# A Minibinder for an Archaeal ArsR Family Transcriptional Regulator

The target is an ArsR family transcriptional regulator from Archaea, possibly one domain of it. Proteins of this family are typically small DNA-binding repressors, many of them metal-responsive.

Target sequence: MRKVRRSSQAETRRLLRLLQLRHSSLPADTTRKKHGLREGSKLLDQNMRKAETYFFKALSDETRLKILELLKDQEELSVSELCNQIEKEQATVSHHLACLRNCGLVSTRREGKNVIYSLNCEDRIKTILELAEGHVRNAVEDILRCEVVR

The site combines three surfaces. Leucines L15, L16 and L19 form an oily patch near the start of the chain. The mostly helical stretch from E89 to N102 offers small and polar residues, plus the positive charge of R101. A strand region from T108 to Y117 adds V115 and two more positive charges, R110 and K113.

The binder is a 74-residue minibinder with three helices, and its starting design is the first baseline.

Starting design: SDELIDRAWELYFEFQDLQYLAGSFDEETQEFAEDFFDLYQEFQNIDDDPEEIEEYLEAFQEIIEEFIEYLQSQ

Here is the predicted structure of the unmutated complex.
Amino acid sequence: MRKVRRSSQAETRRLLRLLQLRHSSLPADTTRKKHGLREGSKLLDQNMRKAETYFFKALSDETRLKILELLKDQEELSVSELCNQIEKEQATVSHHLACLRNCGLVSTRREGKNVIYSLNCEDRIKTILELAEGHVRNAVEDILRCEVVR
Amino acid sequence: SDELIDRAWELYFEFQDLQYLAGSFDEETQEFAEDFFDLYQEFQNIDDDPEEIEEYLEAFQEIIEEFIEYLQSQ
């Protein structure tokens, strides 16, 4: 007779942390260098550019941009409302919401059994989206011809 | 009752974080996600009977455990 399966939230979180560590990129190509303020500032600058790269990669998807535009315009939406308006399955939308949430672009609250999404730091993220839209609107054909993915 | 619903919320985000860690969608990851979110949609429509809620929580946990095993085998 199969016994009650062991359920361990702590073990699940430990495994999640281990998986996240395996996906981390660490620059470890040199021996430990002398500790110094200039080296600390240079490392911070490198981490800032890397973090900015990840932030823009989170924005670099048409489905994720559509999610953000819907949240910008409608403020709060449930997962089912997002799925209906994007016309995609919940598994797919959930994947994109995970990316957005883990990159700090959306936040969540509960409403009964529903998960409700909104823009994180609404004014800041909304301003970023509006500035990007304004730039793109003025140069749509040039941007499309740019073939950035080349 | 509210504590059980809070637990379901925790399991929802635990699964979503696993999706994030998995990275790209492969066919198996997609199937795990369809199973989990179909089950969560059913859960959203049940009455607030604690025994029934606990059965859903156990099923969520089973899917999460199987998904972790899959990810570890990759």
């Amino acid at each position: 007779m199969r016994k009650v399966r062991r359920s361990s939230q702590a073990e699940t979180r430990r495994l999640l942390r281990l998986l996240q560590l395996r996906h981390s990129s660490l620059p470890a190509d040199t021996t430990r260098k002398k500790h110094g303020l200039r080296e600390g500032s240079k490392l911070l600058d490198q981490n800032m550019r890397k973090a900015e790269t990840y932030f823009f990669k989170a924005l670099s998807d048409e489905t994720r941009l559509k999610i953000l535009e819907l949240l910008k315009d409608q403020e709060e939406l449930s997962v089912s409302e997002l799925c209906n308006q994007i016309e995609k399955e919940q598994a797919t939308v959930s994947h994109h919401l995970a990316c957005l949430r883990n990159c700090g672009l959306v936040s969540t609250r509960r409403e009964g059994k529903n998960v409700i999404y909104s823009l994180n730091c609404e004014d800041r993220i909304k301003t970023i989206l509006e500035l990007a839209e304004g730039h793109v609107r003025n140069a749509v054909e040039d941007i499309l011809r740019c073939e950035v993915v080349r | 009752s509210d504590e059980l619903i809070d637990r379901a919320w925790e399991l929802y985000f635990e699964f979503q974080d696993l999706q994030y860690l998995a990275g790209s969608f492969d066919e198996e990851t997609q199937e795990f996600a369809e199973d989990f979110f179909d089950l969560y949609q059913e859960f959203q429509n049940i009455d607030d009977d604690p025994e029934e809620i606990e059965e859903y929580l156990e099923a969520f946990q089973e899917i999460i455990e199987e998904f972790i095993e899959y990810l570890q085998s990759q």

Structures and binding effects alike are computed, not measured, and may be mistaken.

1. Round 1 makes three swaps: E10D and Y12K on helix 1, and I68L on helix 3. Predicted affinity falls sharply, and the baseline stays. In the baseline, Y12 lies against the target's V115 and I68 against its L15, while E10 has no steady contact. The variant has no reliably modelled pose, so its new contacts cannot be read. One likely factor is that K12 puts a charge where an aromatic ring met oily V115.

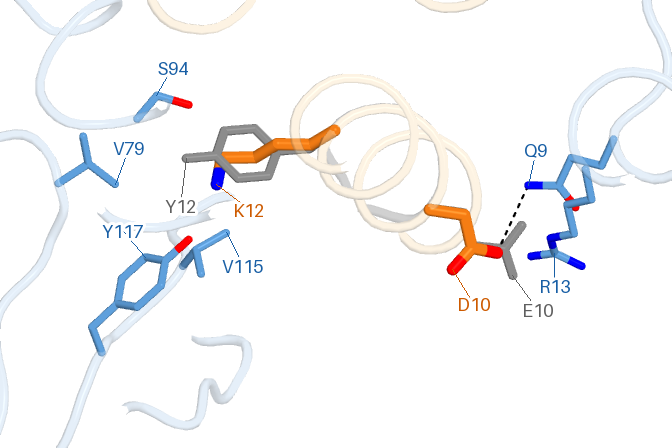
Y12K and E10D near target residues V79, V115 and Y117, with the old side chains gray, the new ones orange and the target blue. These views use one predicted model apiece and draw its polar contacts as dashes; some don't hold up in repeat predictions, and the text doesn't count them.

2. Round 2 combines D17P and Q19N on helix 1 with F25L in the loop that follows. The variant is far inferior by the score, and the baseline stays. D17 pairs its charge with the target's R101 and hydrogen-bonds to N102. Q19 bonds to S94 and the backbone of A91, and F25 rests on H95. The new pose is too uncertain to interpret. Proline has no charge to offer R101 and tends to disrupt helices, which probably hurts.

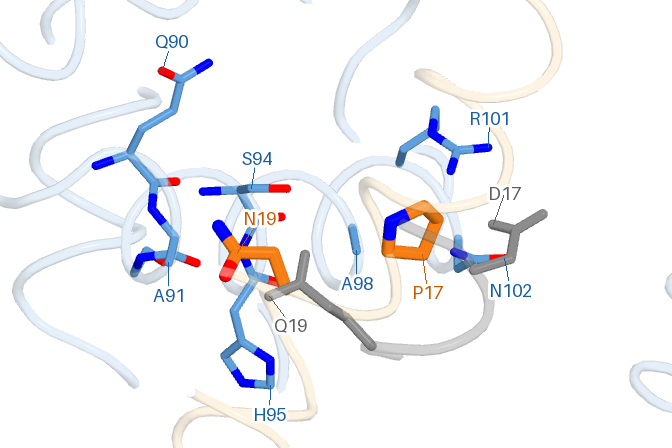
Q19N and D17P, laid onto the earlier design's pose, near target residues A91, S94, H95, R101 and N102.

3. Round 3 tests E34D on helix 2 with E65H and L71I on helix 3. Predicted affinity hardly moves, and the baseline stays. D34 keeps the same negative charge uncomfortably near the target's E89. Positions 65 and 71 have no steady contact before or after. Elsewhere, the binder's D2 gains a salt bridge with R110, with no clear benefit.

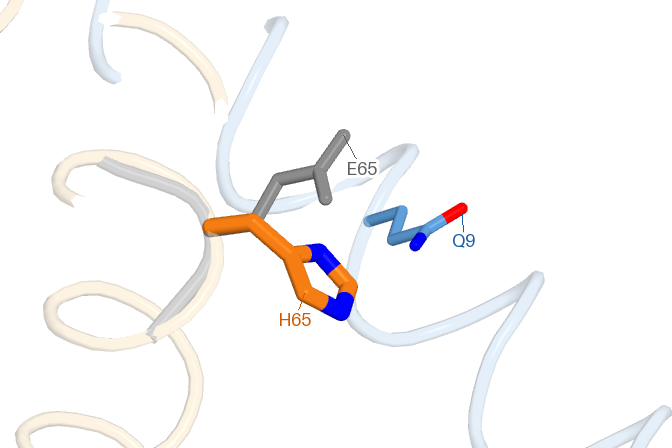
E65H near target residue Q9, with the old binder laid onto the new pose.

4. Round 4 brings D6P and L18K on helix 1 and I46L in a loop. The modelled interface deteriorates, and the baseline stays. P6 loses D6's salt bridge with R110, and K18 loses L18's contact with L16. The backbone at position 46 still hydrogen-bonds to K113. The pose also shifts, costing W9 its contacts with R109 and V115. A charged lysine is probably a poor replacement for leucine beside oily L16, though the swaps are not separated.

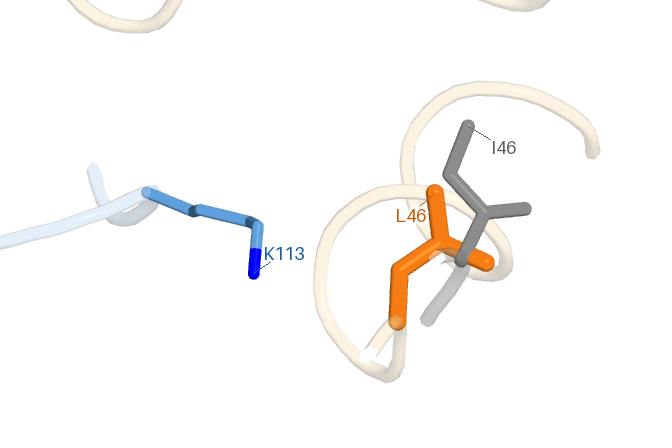
I46L beside target residue K113.

5. Round 5 places D6W, E14L and L21M along helix 1. The trio is predicted to weaken binding severely, and the baseline stays. W6 lies on R110 but gives up D6's salt bridge. L14 gains a contact with L16, while M21 keeps L19 and loses L16. These modest exchanges do not explain so large a fall.

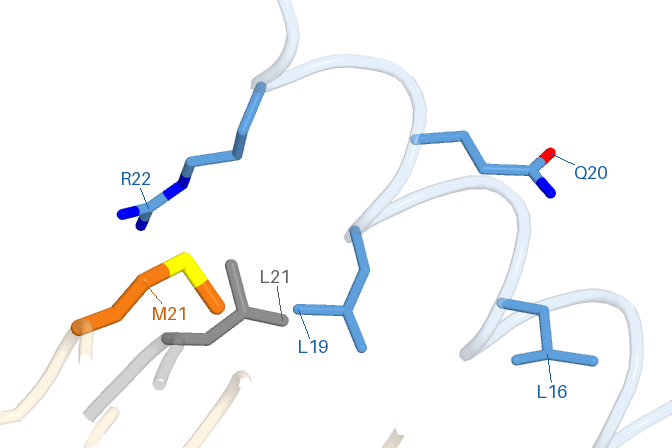
L21M among target residues L16, L19 and Q20.

6. Round 6 pairs D17A on helix 1 with F43L and Q44N on helix 2. Predicted affinity drops a long way, and the baseline stays. A17 loses both the salt bridge with R101 and the hydrogen bond to N102. L43 still covers K113. N44 still bonds to N114 but no longer to the backbone of K113. The pose shifts as well, and Q16 loses its bond to R101. The missing negative charge opposite R101 is a plausible contributor.

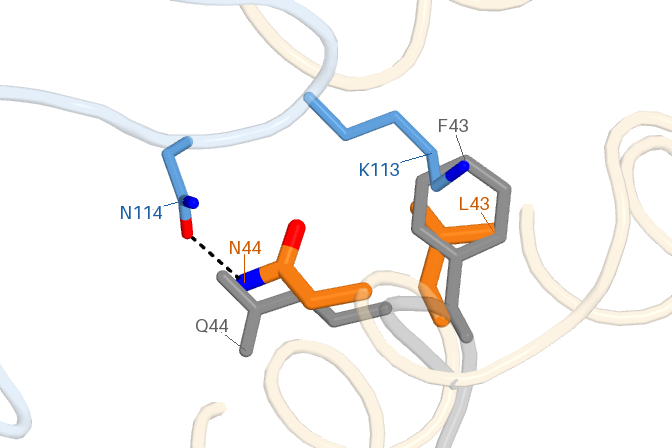
Q44N and F43L near target residues K113 and N114.

7. Round 7 introduces W9D on helix 1, A33F on helix 2 and I68L on helix 3. The result is far inferior to the baseline, which stays. W9 spans R109, R110 and V115; D9 keeps only R110, now through a salt bridge. F33 just grazes A91, and L68 loses L15. In the shifted pose, Q44 also lets go of K113. Small, charged aspartate probably cannot replace tryptophan's cover over V115.

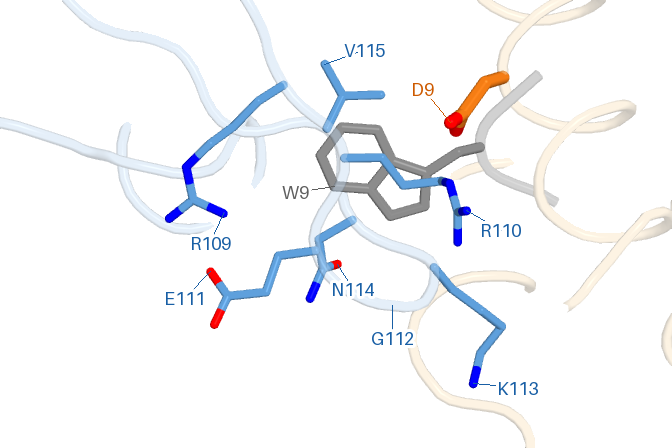
W9D near target residues R109, R110, K113 and V115.

8. Round 8 tries W9F and Q16E on helix 1 with F43Y on helix 2. The modelled interface improves, and all three swaps carry forward into a new baseline. F9 gives up R109 but reaches R110, K113, N114 and V115. E16 loses Q16's bonds to S94, keeps Y117 and A98, and forms a salt bridge with R101. Y43 still covers K113 and adds a backbone hydrogen bond to it. The negative charge opposite R101 likely helps, but the three swaps cannot be ranked.

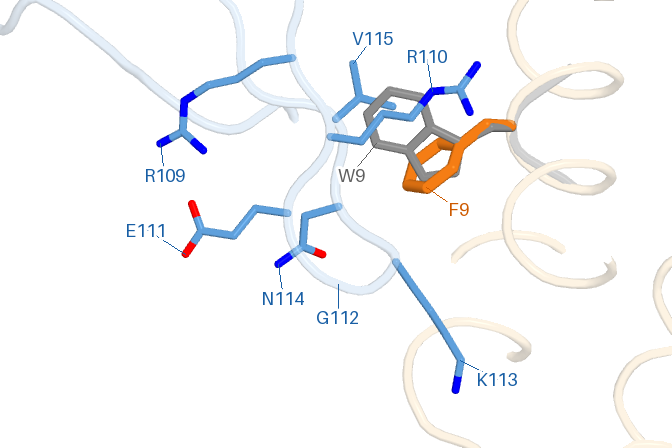
W9F near target residues R110, K113, N114 and V115.

9. Round 9 changes Q30L and E34R on helix 2 and E65D on helix 3. Together they are predicted to strengthen binding, and all three join the baseline. R34 turns a clash of like charges with E89 into a salt bridge. D65 gains a hydrogen bond to S7, while L30 only grazes A91 and T92. F25 now also meets H96, though Q44 loses its bond to the backbone of K113. The charge reversal at position 34 offers the clearest rationale, but not proof of its share.

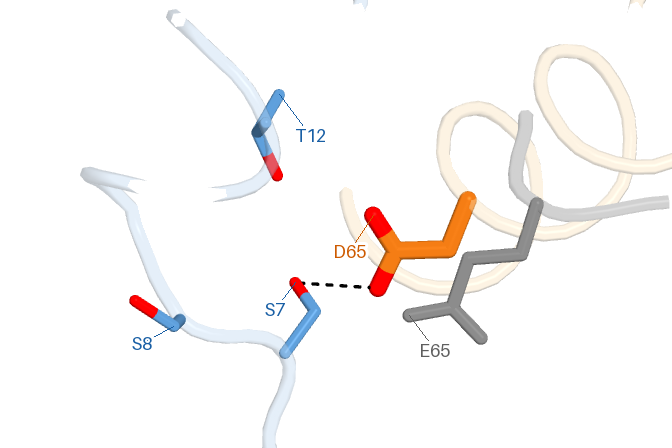
E65D near target residues S7 and T12.

10. Round 10 puts I5F and L21I on helix 1 and Q41R on helix 2. Predicted affinity is essentially unchanged, and the baseline stays. F5 gains contact with R110 and K113. I21 keeps L19 but leaves Q20, and R41 preserves the hydrogen bond to Q90. Meanwhile F9 loses K113 and N114, and D65 loses S7. Gains and losses appear to offset each other.

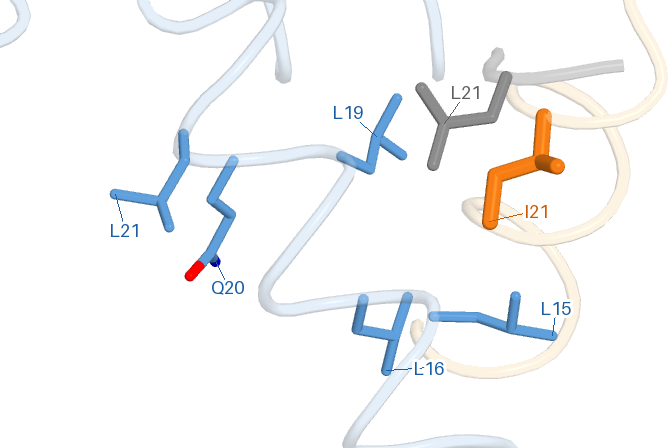
L21I among target residues L16, L19 and Q20.

11. Round 11 makes E16F on helix 1, with E55W and Q72V on helix 3. Predicted binding weakens greatly, and the baseline stays. F16 covers S94, L97, A98 and Y117, but E16's salt bridge with R101 and hydrogen bond to Y117 vanish. W55 meets nothing steadily, while V72 touches L15 and L19. Nearby, D17 loses N102 and Q19 loses the backbone of A91. Phenylalanine's inability to answer R101's charge probably matters.

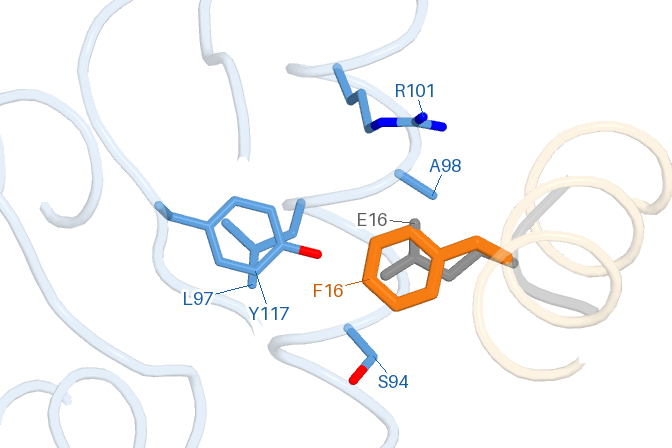
E16F near target residues S94, L97, A98, R101 and Y117.

12. Round 12 applies F9L and F13W on helix 1 and Q72R on helix 3. The variant is inferior to the baseline, which stays. L9 keeps R110 but loses K113, N114 and V115. W13 keeps T108 but loses R101 and V115, and R72 drops its contact with L15. With both neighbors gone from V115, reduced oily cover there may contribute.

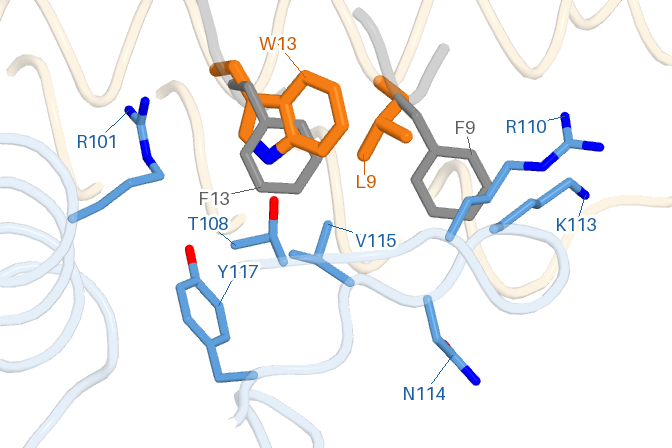
F9L and F13W near target residues R101, T108, R110 and V115.

13. Round 13 combines F13N and Y20M on helix 1 with Y40L on helix 2. The modelled interface deteriorates, and the baseline stays. N13 hydrogen-bonds to T108, and its backbone bonds to R101, but V115 loses its aromatic partner. M20 keeps C99 and N102 without A98. L40 gives up Y40's hydrogen bond to the backbone of K113, as its side chain cannot form one. That loss may matter, but it is not isolated.

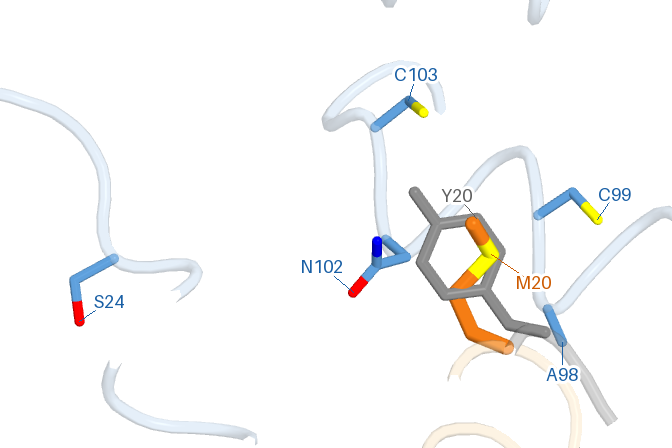
Y20M near target residues A98, C99 and N102.

14. Round 14 shortens or reshapes three oily side chains: F9V on helix 1, F25L in the loop and A33V on helix 2. Predicted affinity falls heavily, and the baseline stays. V9 retains only R110 of F9's four partners. L25 keeps H95 but loses T92 and H96, whereas V33 still meets A91. The pose shifts, and Q19 trades its bond to the backbone of A91 for one to that of H95. Valine is probably too small to cover what F9 covers.

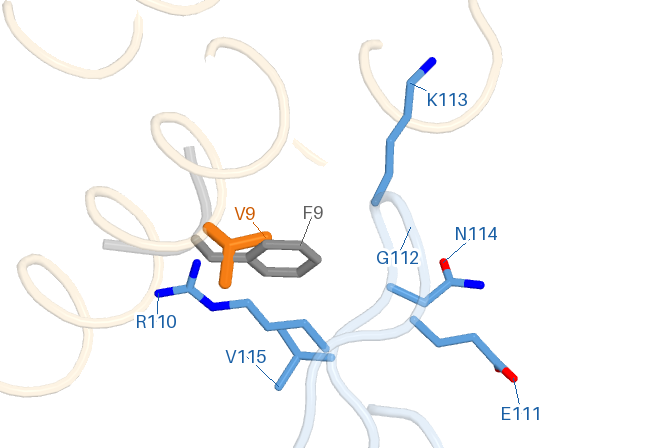
F9V near target residues R110, K113, N114 and V115.

15. Round 15 tests D6F on helix 1, Q44Y on helix 2 and E55L on helix 3. The combination is far inferior to the baseline, which stays. Before the swaps, D6 forms a salt bridge with R110, Q44 hydrogen-bonds to N114, and E55 touches nothing steadily. The variant's pose cannot be trusted, so the contacts do not show which swap does the damage.

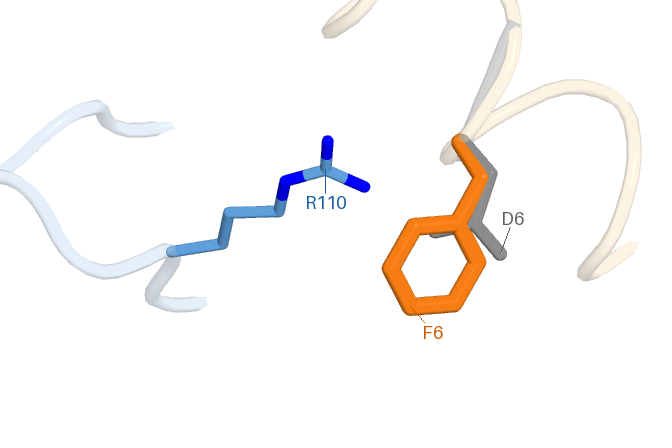
D6F, laid onto the earlier design's pose, beside target residue R110.

16. Round 16 sets Y12F, F13L and L21I along helix 1. Predicted affinity stays roughly level, and so does the baseline. F12 retains the contact with V115. L13 keeps R101 and T108 but loses V115, while I21 keeps L19 and loses Q20. The pose shifts: I5 gains R110 and K113 as F9 leaves K113 and N114. Retaining an aromatic ring at position 12 probably preserves what V115 needs there.

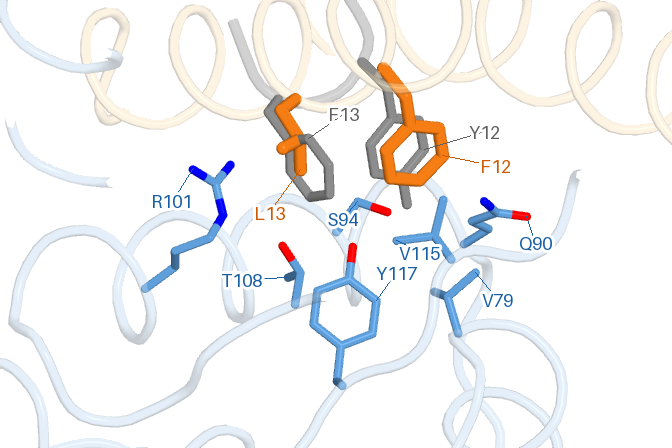
F13L and Y12F near target residues R101, T108, V115 and Y117.

17. Round 17 pairs F9L and Y20F on helix 1 with Q61A on helix 3. The score barely separates the variant from the baseline, which stays. L9 touches only R110, but F20 keeps all of Y20's partners: A98, C99 and N102. A61 loses a faint touch on S7 and T12. In the shifted pose, I68 and Q72 leave L15. F20's unchanged contacts suggest that the ring matters more than the hydroxyl.

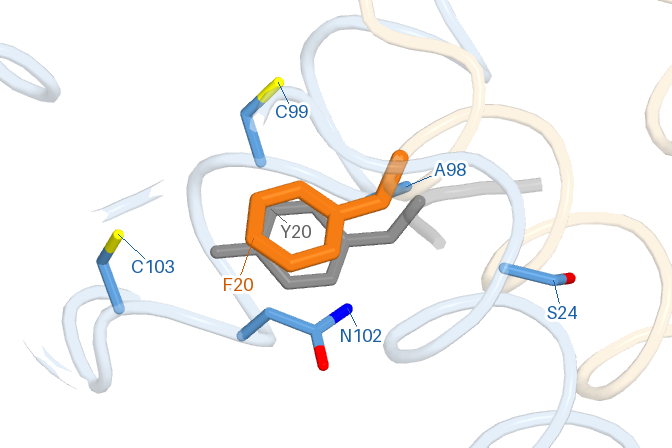
Y20F near target residues A98, C99 and N102.

18. Round 18 joins F9L on helix 1, F25L in the loop and Q72L on helix 3. Predicted binding is about equal, and the baseline stays. L9 keeps only R110, and L25 keeps T92 and H95 but not H96. L72 holds L15 and adds L19, with L71 also reaching L19. The extra oily contact may offset the losses.

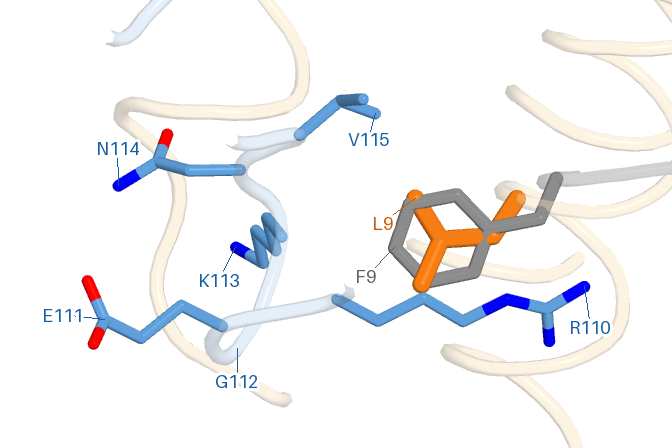
F9L near target residues R110, K113, N114 and V115.

19. Round 19 swaps D6T and R7Q on helix 1 and E55K on helix 3. There is no meaningful change in predicted affinity, and the baseline stays. T6 merely grazes R110 in place of D6's salt bridge, and Q7 loses a faint touch on Q9. K55 remains without a steady partner. Y43 gains a backbone hydrogen bond to K113, while D65 loses S7. The salt bridge at position 6 therefore seems less critical than its charges suggest.

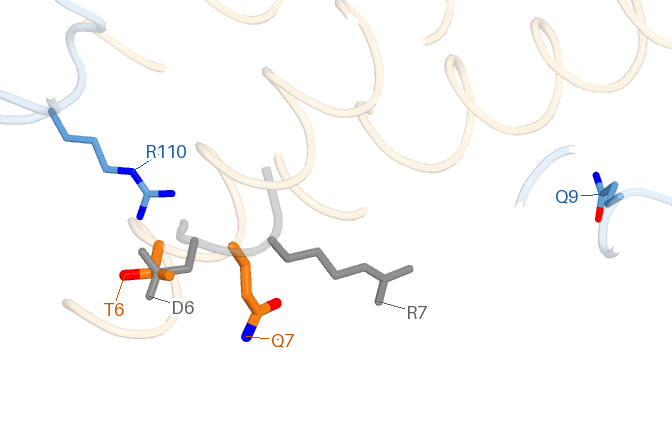
D6T and R7Q near target residues Q9 and R110.

The overall best is the design from round 9. It carries W9F, Q16E, F43Y, Q30L, E34R and E65D, and is predicted to bind better than the start.

Final design: SDELIDRAFELYFEFEDLQYLAGSFDEETLEFARDFFDLYQEYQNIDDDPEEIEEYLEAFQEIIDEFIEYLQSQ

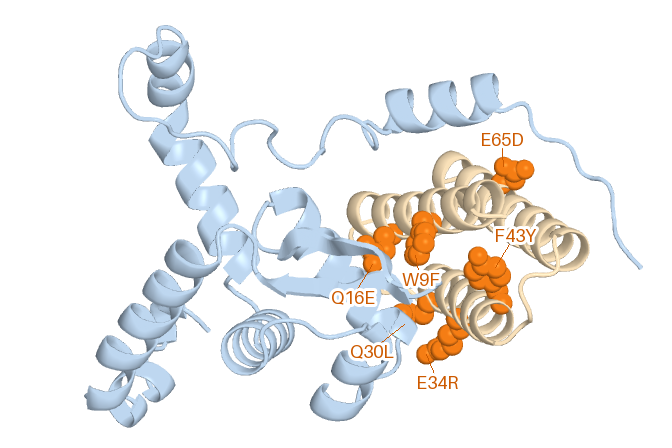
The whole final complex, with the target pale blue, the binder pale orange and the side chains that differ from the start as orange spheres.

## What this target wants from a binder

The predictions favor negative charge opposite R101. D17 and E16 both supply it, and every variant that removes either one falls far behind, though always alongside other swaps. Near E89 they favor the opposite: R34 is carried forward, while a negative side chain there sits close to a like charge.

Around V115 and R110, the predictions favor oily bulk on helix 1. Phenylalanine serves at position 9; leucine gives mixed results, and the valine and aspartate variants do much worse. Position 12 suits an aromatic ring and probably not lysine. Position 13 appears to tolerate leucine, while the tryptophan and asparagine variants lose ground. At position 20, either tyrosine or phenylalanine maintains contact with A98, C99 and N102.

Near K113 and N114, it seems prudent to keep Y40, Y43 and Q44, although their swaps are never tested alone. Beside L15, L16 and L19, L18 and I68 are sensible oily choices, and position 72 accepts glutamine or leucine.

The main things to avoid are lost charge at positions 16 and 17, small or acidic residues at position 9, and bulky aromatics at position 6, where even threonine holds level. Because swaps always arrive in threes, these remain leanings to test one at a time.